# Substitutions in a nanobody against an OmpR/PhoB-type domain

The surface this nanobody covers on its target, an OmpR/PhoB-type domain-containing protein, runs from a helix across neighboring strands and loops, mixing charged, polar and hydrophobic side chains. All structures and binding effects here are predictions, not measurements, and may be mistaken.

Target: MAARELCNTSARIQLTAIESLLINTLALSTERICSKQELIAGINKDPVAYSGLEMCLSRLQSKFRAAFDERLFRSVRNRGYCLVQDLKITH

Starting binder: QVQLVESGGGLVQPGGSLRLSCAASGSIDRINTMGWYRQAPGEQRESVASMDDGGSTNYADSVKGRFTISRDNAKNTVALQMNSLKPEDTAVYYCHALIDTGYDFGMYWGQGTQVTVSS

The two are predicted to dock like this:
């Protein structure tokens, strides 16, 4: 079940289906770190063929910044990506 | 500010080779993926090749076996060796990188460099 919304005490944003799966994959992973391949698999795409992940991460970060004025993602050397925020998953 | 600067484009005959290079500079904490997109006139921009910070590569089917991406993480540079060039490879080539600046996280693009393959 994918998250449909990110919120804190002052703001909310709606997520697309792919954005929801991406956040959920990170939030449920060990240490909240996922490789590129793990994220692509988590959004139900073929890691060999799919080329849209980086653009999706960039766009979602921009949406999050516009609403919350905060960071969402961090790059983890040789590991991939993680969530910076302690997110509340809602349905 | 983050800046990506490409070099190495030009005019070449079919079957020839070019090497594109791109350097990222500015306030950079970490670069995750670096790579190349291209756009021919009247067409949508397409991914050509990319490499993550661990060395995993991805290539468009149309360039596999002819193009080779390489990266120098110490210098924040990416290069594209383009061999056996065809007229269909004619496009503006854009360097891109997914960059963590410490303050923000997002995709950055170079200005583009023209590659023309013509007899």
């Amino acid at each position: 079940m994918a998250a449909r919304e990110l919120c804190n005490t002052s703001a909310r944003i709606q997520l697309t289906a792919i954005e929801s799966l991406l956040i959920n994959t990170l939030a449920l992973s060990t240490e909240r770190i996922c490789s590129k391949q793990e994220l692509i698999a988590g959004i139900n795409k073929d890691p060999v063929a799919y080329s849209g992940l980086e653009m999706c991460l960039s766009r979602l970060q921009s949406k999050f910044r516009a609403a919350f004025d905060e960071r969402l993602f961090r790059s983890v050397r040789n590991r991939g990506y993680c969530l910076v925020q302690d997110l509340k998953i809602t349905h | 500010q983050v800046q990506l600067v490409e070099s190495g484009g030009g005019l070449v005959q079919p079957g020839g080779s070019l090497r594109l290079s791109c350097a990222a500079s500015g306030s950079i904490d970490r670069i995750n993926t670096m790579g190349w997109y291209r756009q021919a006139p009247g067409e949508q921009r397409e991914s050509v090749a990319s490499m993550d910070d661990g060395g995993s590569t991805n290539y468009a089917d149309s360039v596999k076996g002819r193009f080779t991406i390489s990266r120098d993480n110490a210098k924040n540079t990416v290069a594209l060796q383009m061999n056996s060039l065809k007229p269909e490879d004619t496009a503006v080539y854009y360097c891109h990188a997914l960059i963590d600046t410490g303050y923000d996280f997002g995709m950055y693009w170079g200005q583009g460099t023209q590659v023309t393959v013509s007899s």

Numbering is sequential along each chain and follows no antibody scheme. Each round alters the incumbent, the best design so far, and is judged against it. Substituted residues always belong to the binder.

## Round 1: Phe105Met

In CDR3, Phe105 rests against target Leu57, Gln61, Phe73, Ser75 and Tyr81. How does methionine fare there?

It ranks higher and becomes the incumbent. Met105 keeps those partners except Gln61, which now hydrogen-bonds to binder Asp104, and binder Asp100 and Tyr103 gain packing. A flexible chain may let the loop settle better than a rigid ring does.

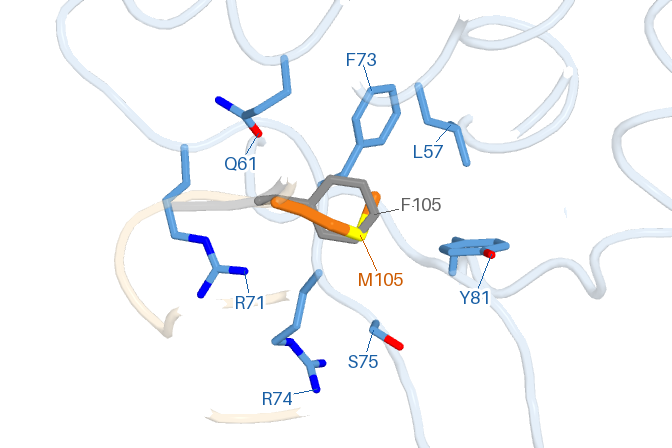
Phe105Met, with the old side chain gray, the new one orange, and target residues including Leu57, Phe73 and Tyr81 blue. These views use one predicted model apiece and draw its polar contacts as dashes; only those that persist from model to model count as bonds in the text.

## Round 2: Asp100Ser

Asp100, also in CDR3, forms a salt bridge with target Arg71 and touches target Ser75, hydrogen-bonding to its backbone. What happens with serine?

Predicted affinity is far lower, and the incumbent stays. No reliable pose emerges, but a short, neutral side chain presumably cannot replace the charge pairing.

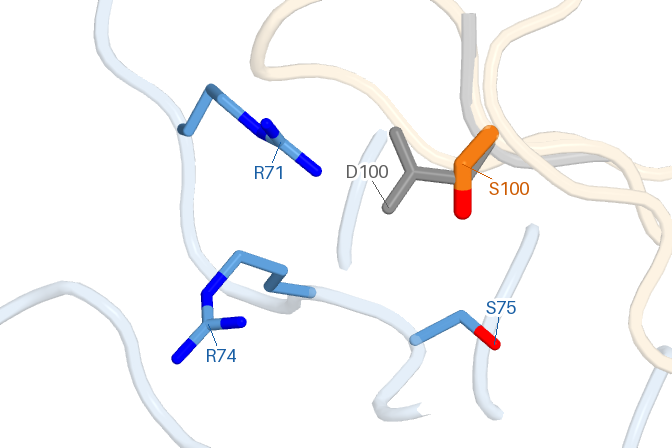
Asp100Ser, overlaid on the earlier pose, near target Arg71, Arg74 and Ser75.

## Round 3: Arg30His and Asp100Trp

Arg30 in CDR1 lies against target Ser75 and Arg77, while Asp100 pairs with target Arg71. What if they become histidine and tryptophan, respectively?

The variant ranks far lower and is dropped. It cannot be placed with confidence. Losing the aspartate is a plausible cause, though the histidine's share is unknown.

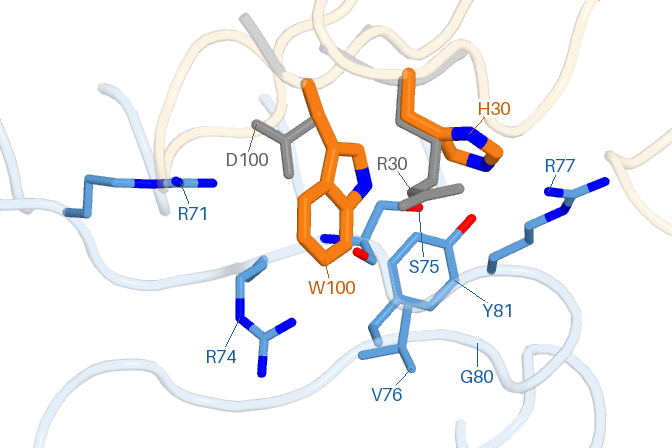
Arg30His and Asp100Trp, overlaid on the earlier pose, near target Arg71, Ser75 and Arg77.

## Round 4: Gly102Ser and Gly106Phe

In CDR3, the Gly102 backbone hydrogen-bonds to target Arg71, and Gly106 grazes target Ser58. What do serine at 102 and phenylalanine at 106 bring?

The pair is predicted to be harmless, with no gain, and is not kept. Phe106 reaches target Gln61 and Ser62, while Ser102 loses the backbone bond. These changes may cancel.

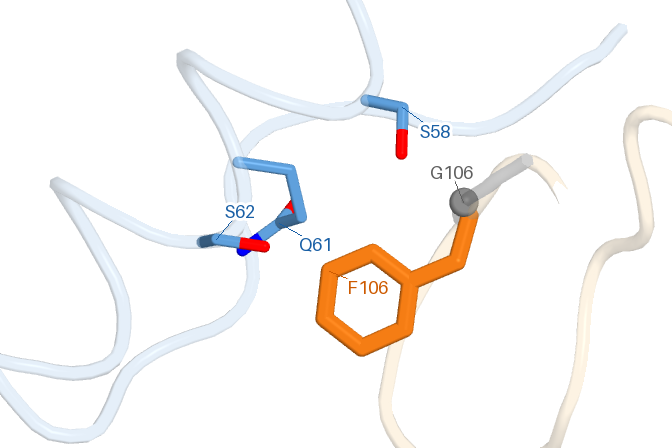
Gly106Phe beside target Ser58, Gln61 and Ser62.

## Round 5: Asn32Ile and Gly102Trp

Asn32 in CDR1 hydrogen-bonds to target Ser75 and Tyr81, and Gly102 to target Arg71. How do isoleucine at 32 and tryptophan at 102 compare?

They rank lower and are discarded. Trp102 keeps the backbone bond, but Ile32 offers only packing, and binder Thr33 and Asp53 also lose hydrogen bonds. A thinner polar network may be responsible, though neither substitution is isolated.

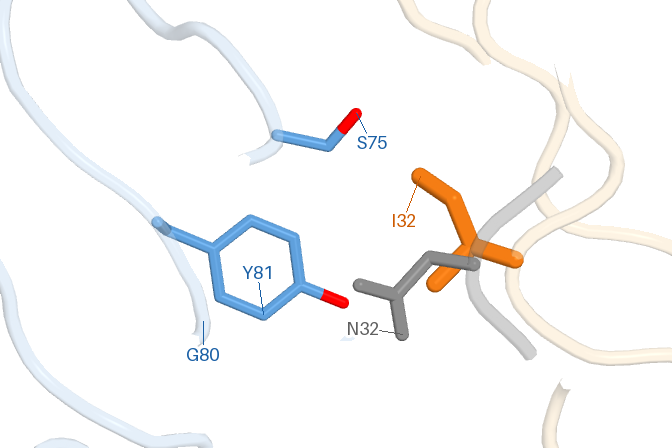
Asn32Ile beside target Ser75, Gly80 and Tyr81.

## Round 6: Asp100Glu

What follows when Asp100, the partner of target Arg71 and Ser75, becomes glutamate?

The substitution is predicted to be very harmful and is rejected. No dependable pose is found. Glutamate keeps the charge but is a carbon longer, suggesting that the carboxylate's exact placement matters.

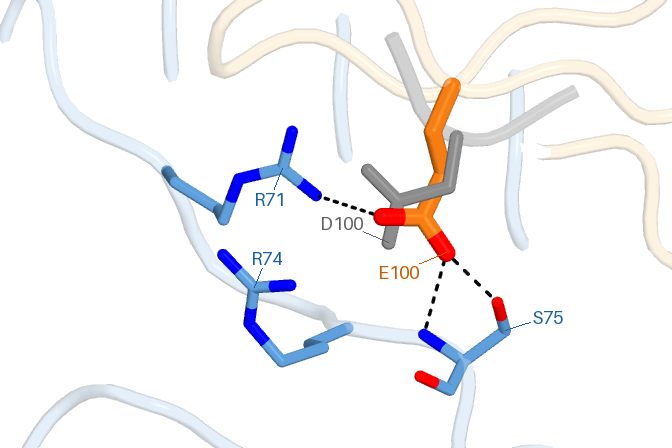
Asp100Glu with target Arg71, Arg74 and Ser75.

## Round 7: Arg30Tyr

Arg30 touches target Ser75 and Arg77, with its positive charge near that of Arg77. What does tyrosine do here?

Predicted affinity is higher, and Tyr30 is carried forward. The ring keeps the packing and hydrogen-bonds to the backbone of target Asn78, although binder Asn32 and Asp53 lose bonds. Relief of charge repulsion is a likely reason for the gain.

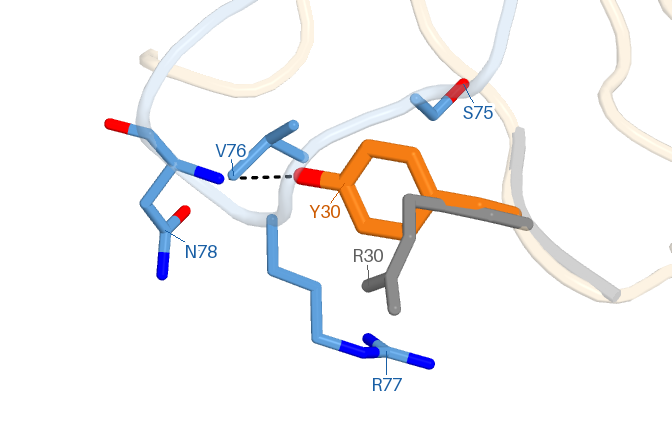
Arg30Tyr beside target Ser75, Arg77 and Asn78.

## Round 8: Asn58Tyr and Gly106Leu

Binder Asn58, in CDR2, hydrogen-bonds to the backbone of target Val48, and Gly106 just brushes target Ser58. What comes of tyrosine and leucine in their respective places?

The design ranks higher, and both substitutions join the incumbent. Tyr58 trades the bond for packing against target Ala49 and Ser51, while Leu106 lies on the target helix at Ser58 and Gln61. Burying more surface probably helps, but the credit cannot be divided.

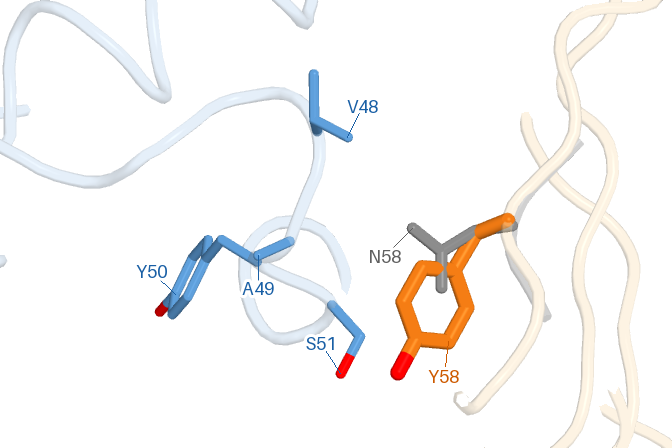
Asn58Tyr beside target Val48, Ala49 and Ser51.

## Round 9: Tyr30Gly and Leu98Gln

Tyr30 leans on target Ser75 and Arg77, and Leu98 of CDR3 on target Glu54 and Tyr81. What if they become glycine and glutamine?

Predicted affinity is much lower, so neither is kept. Gly30 makes no stable contact, while Gln98 retains its packing and adds a hydrogen bond to target Tyr81. The binder shifts, and its Asp29 and Asn32 lose contacts. Removing the ring may loosen CDR1, though the polar glutamine could also drive the shift.

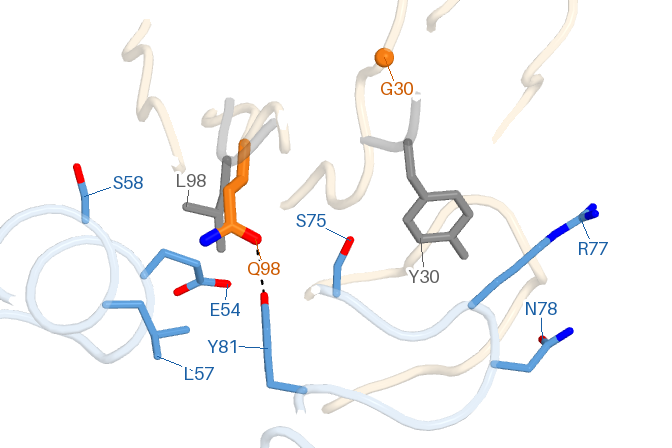
Tyr30Gly and Leu98Gln with target Glu54, Ser75, Arg77 and Tyr81.

## Round 10: Tyr30Trp and Thr33Ser

Tyr30 contacts target Ser75 and Arg77, and Thr33 of CDR1 touches and hydrogen-bonds to target Glu54. How do tryptophan at 30 and serine at 33 fare?

The ranking is about the same, and the incumbent remains. Both residues keep their packing, though Ser33 lacks the hydrogen bond. Position 30 seems to have room for a larger ring.

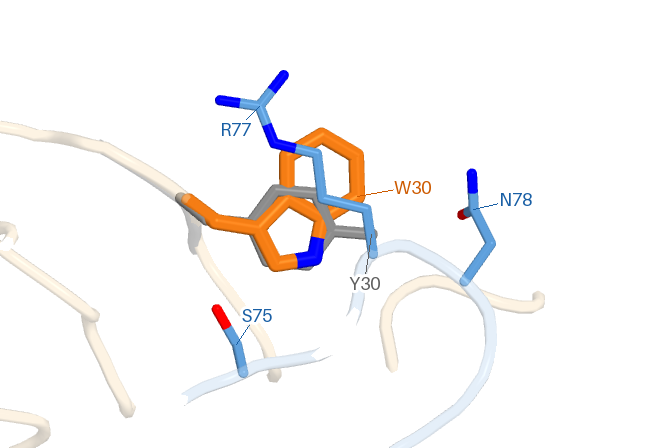
Tyr30Trp beside target Ser75, Arg77 and Asn78.

## Round 11: Met105Phe

Met105 now sits among target Leu57, Phe73, Arg74 and Tyr81. What does restoring phenylalanine do in this setting?

The reversal is predicted to be harmful, so methionine stays. The ring keeps these partners and adds target Ser75, but binder Asp100 loses a hydrogen bond to that serine and binder Asp104 stops packing against target Gln61. The ring seems to fit at its neighbors' expense.

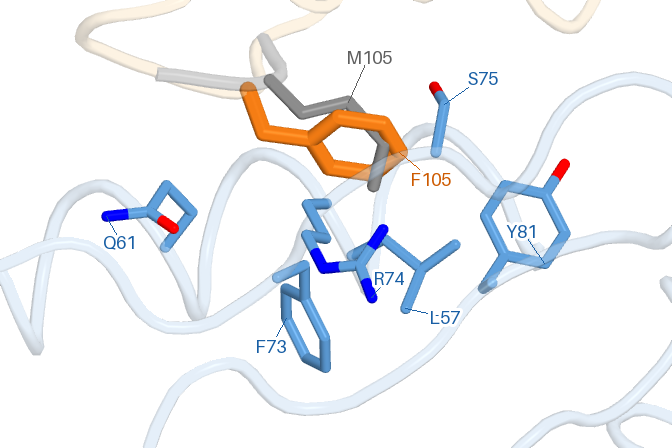
Met105Phe among target Leu57, Phe73, Arg74, Ser75 and Tyr81.

## Round 12: Gly102Val and Asp104Asn

The Gly102 backbone bonds to target Arg71, while Asp104 hydrogen-bonds to target Gln61 and forms a salt bridge with target Arg65. What changes with valine at 102 and asparagine at 104?

Predicted affinity hardly moves, and the pair is not adopted. Val102 keeps the backbone bond, and Asn104 hydrogen-bonds to target Gln61, Arg65 and, through its own backbone, Arg71. The new bonds may offset the lost salt bridge.

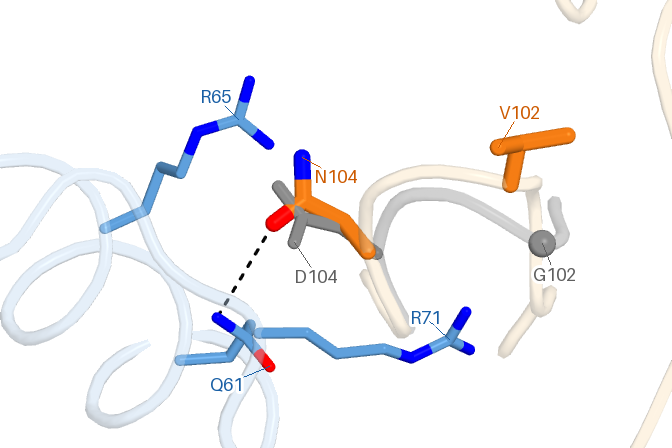
Gly102Val and Asp104Asn with target Gln61, Arg65 and Arg71.

## Round 13: Tyr30Phe

Tyr30 rests on target Ser75 and Arg77. How does phenylalanine, which lacks the hydroxyl, compare?

It ranks about level, and tyrosine is retained. Phe30 touches the same residues, so the ring appears to matter more than the hydroxyl.

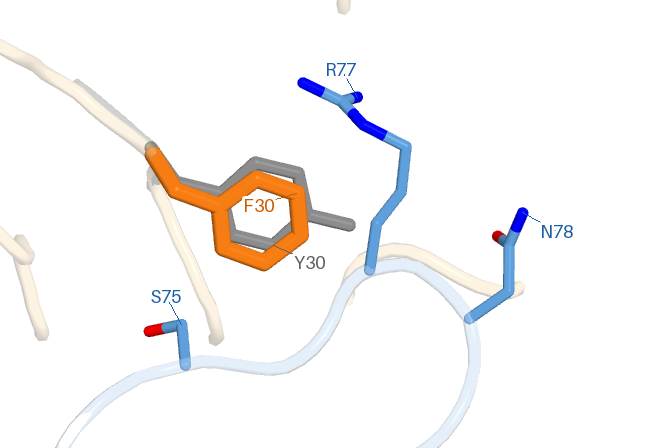
Tyr30Phe beside target Ser75, Arg77 and Asn78.

## Round 14: Asp100Gln

Asp100 pairs with target Arg71 and now hydrogen-bonds to both the side chain and backbone of target Ser75. What is the effect of glutamine?

It ranks far lower and is set aside. Of those contacts, Gln100 keeps only the bond to the Ser75 backbone, and binder Gly102 and Tyr103 lose their backbone bonds to target Arg71 and Arg65. The aspartate probably positions this stretch of CDR3.

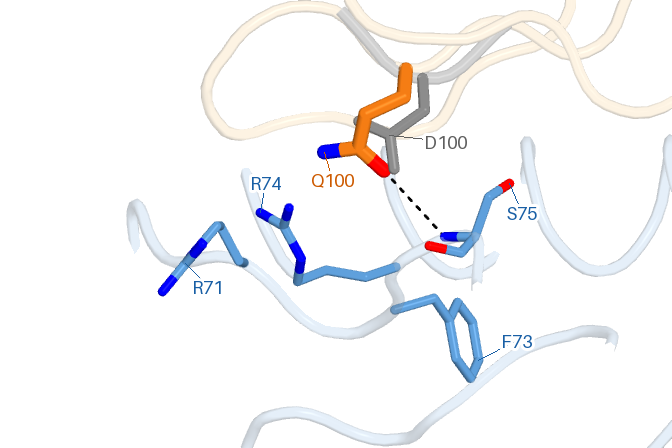
Asp100Gln with target Arg71, Phe73, Arg74 and Ser75.

## Round 15: Asp100Ser

With Tyr30, Tyr58 and Leu106 now in the binder, how does serine fare in place of Asp100, beside target Arg71 and Ser75?

Predicted affinity is lower, though the drop is smaller than in round 2, and aspartate stays. Ser100 scarcely reaches target Ser75, the salt bridge is gone, and binder Tyr103 and Asp104 lose hydrogen bonds. The substitutions adopted since may cushion the loss.

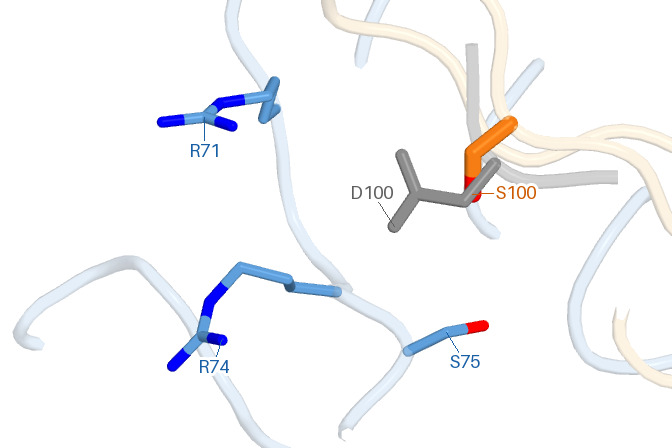
Asp100Ser with target Arg71, Arg74 and Ser75.

## Round 16: Asn32Ala

Asn32 hydrogen-bonds to target Ser75 and lies against target Tyr81. What happens with alanine?

The substitution is predicted to be harmless but brings no gain and is not kept. Ala32 loses the bond yet still touches target Tyr81, suggesting that the bond adds little here.

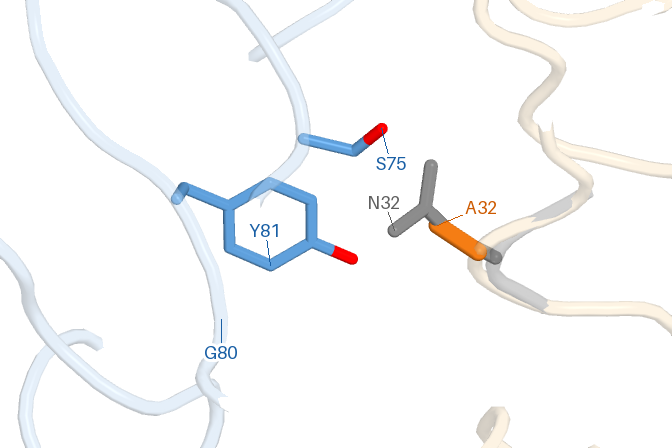
Asn32Ala beside target Ser75, Gly80 and Tyr81.

## Round 17: Tyr103Ile

Tyr103 of CDR3 meets target Arg65 through packing and a backbone hydrogen bond. How does isoleucine do?

It ranks about equal, leaving the incumbent in place. The packing disappears while the backbone bond survives, so the main chain probably does most of the work.

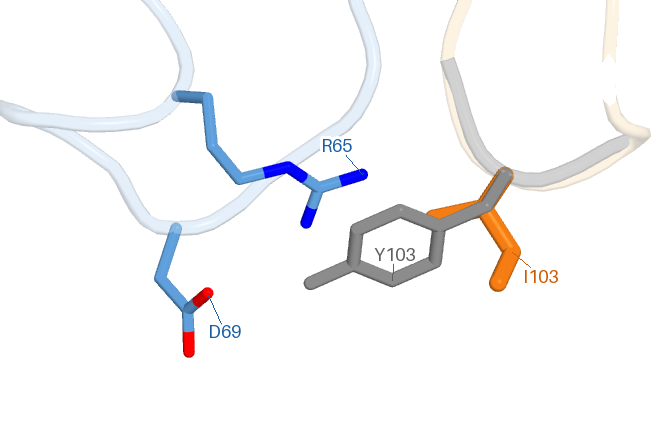
Tyr103Ile near target Arg65 and Asp69.

## Round 18: Thr33Val and Asp100Ser

Thr33 hydrogen-bonds to target Glu54, and Asp100 engages target Arg71 and Ser75. What results from valine at 33 with serine at 100?

Together they are predicted to be very harmful and are rejected. No trustworthy pose shows their contacts. Since serine alone costs less in this incumbent, losing the threonine hydroxyl may compound the damage.

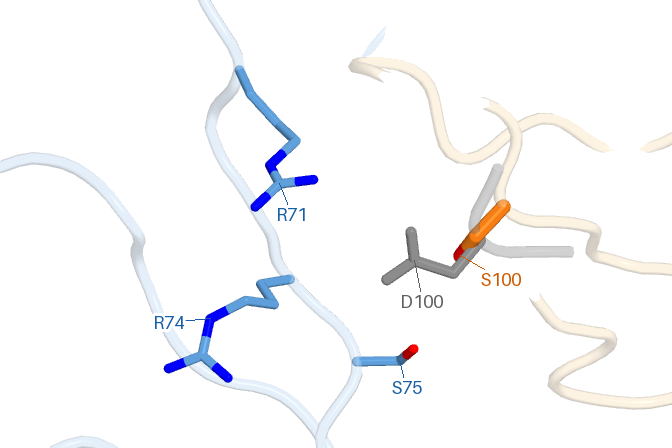
Asp100Ser near target Arg71, Arg74 and Ser75.

## The design with Arg30Tyr, Asn58Tyr, Phe105Met and Gly106Leu

The best design carries these substitutions, ranks far higher than the start and has a confidently predicted interface.

Final binder: QVQLVESGGGLVQPGGSLRLSCAASGSIDYINTMGWYRQAPGEQRESVASMDDGGSTYYADSVKGRFTISRDNAKNTVALQMNSLKPEDTAVYYCHALIDTGYDMLMYWGQGTQVTVSS

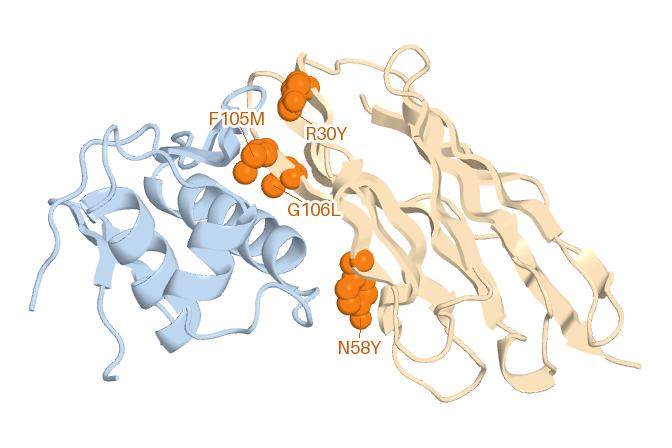
The final complex, with the target pale blue, the binder pale orange and side chains that differ from the start as orange spheres.

## What does this target want from a binder?

Above all, the predictions favor aspartate at binder position 100, facing target Arg71 and Ser75. Every replacement tried ranks lower, even glutamate. At 105 they prefer flexible methionine to phenylalanine against target Leu57, Phe73 and Tyr81. At 30 they favor a neutral aromatic ring beside target Arg77. Binder Tyr58 and Leu106 are favored as a pair, extending the packing over a target loop and helix.

Binder positions 102 and 103 bond through their backbones and appear more tolerant, and alanine at 32 and asparagine at 104 are also accommodated. The predictions argue against altering Asp100 or placing a positive charge beside target Arg77. They also disfavor Tyr30Gly with Leu98Gln, and Asn32Ile with Gly102Trp, although the blame within each pair is unresolved.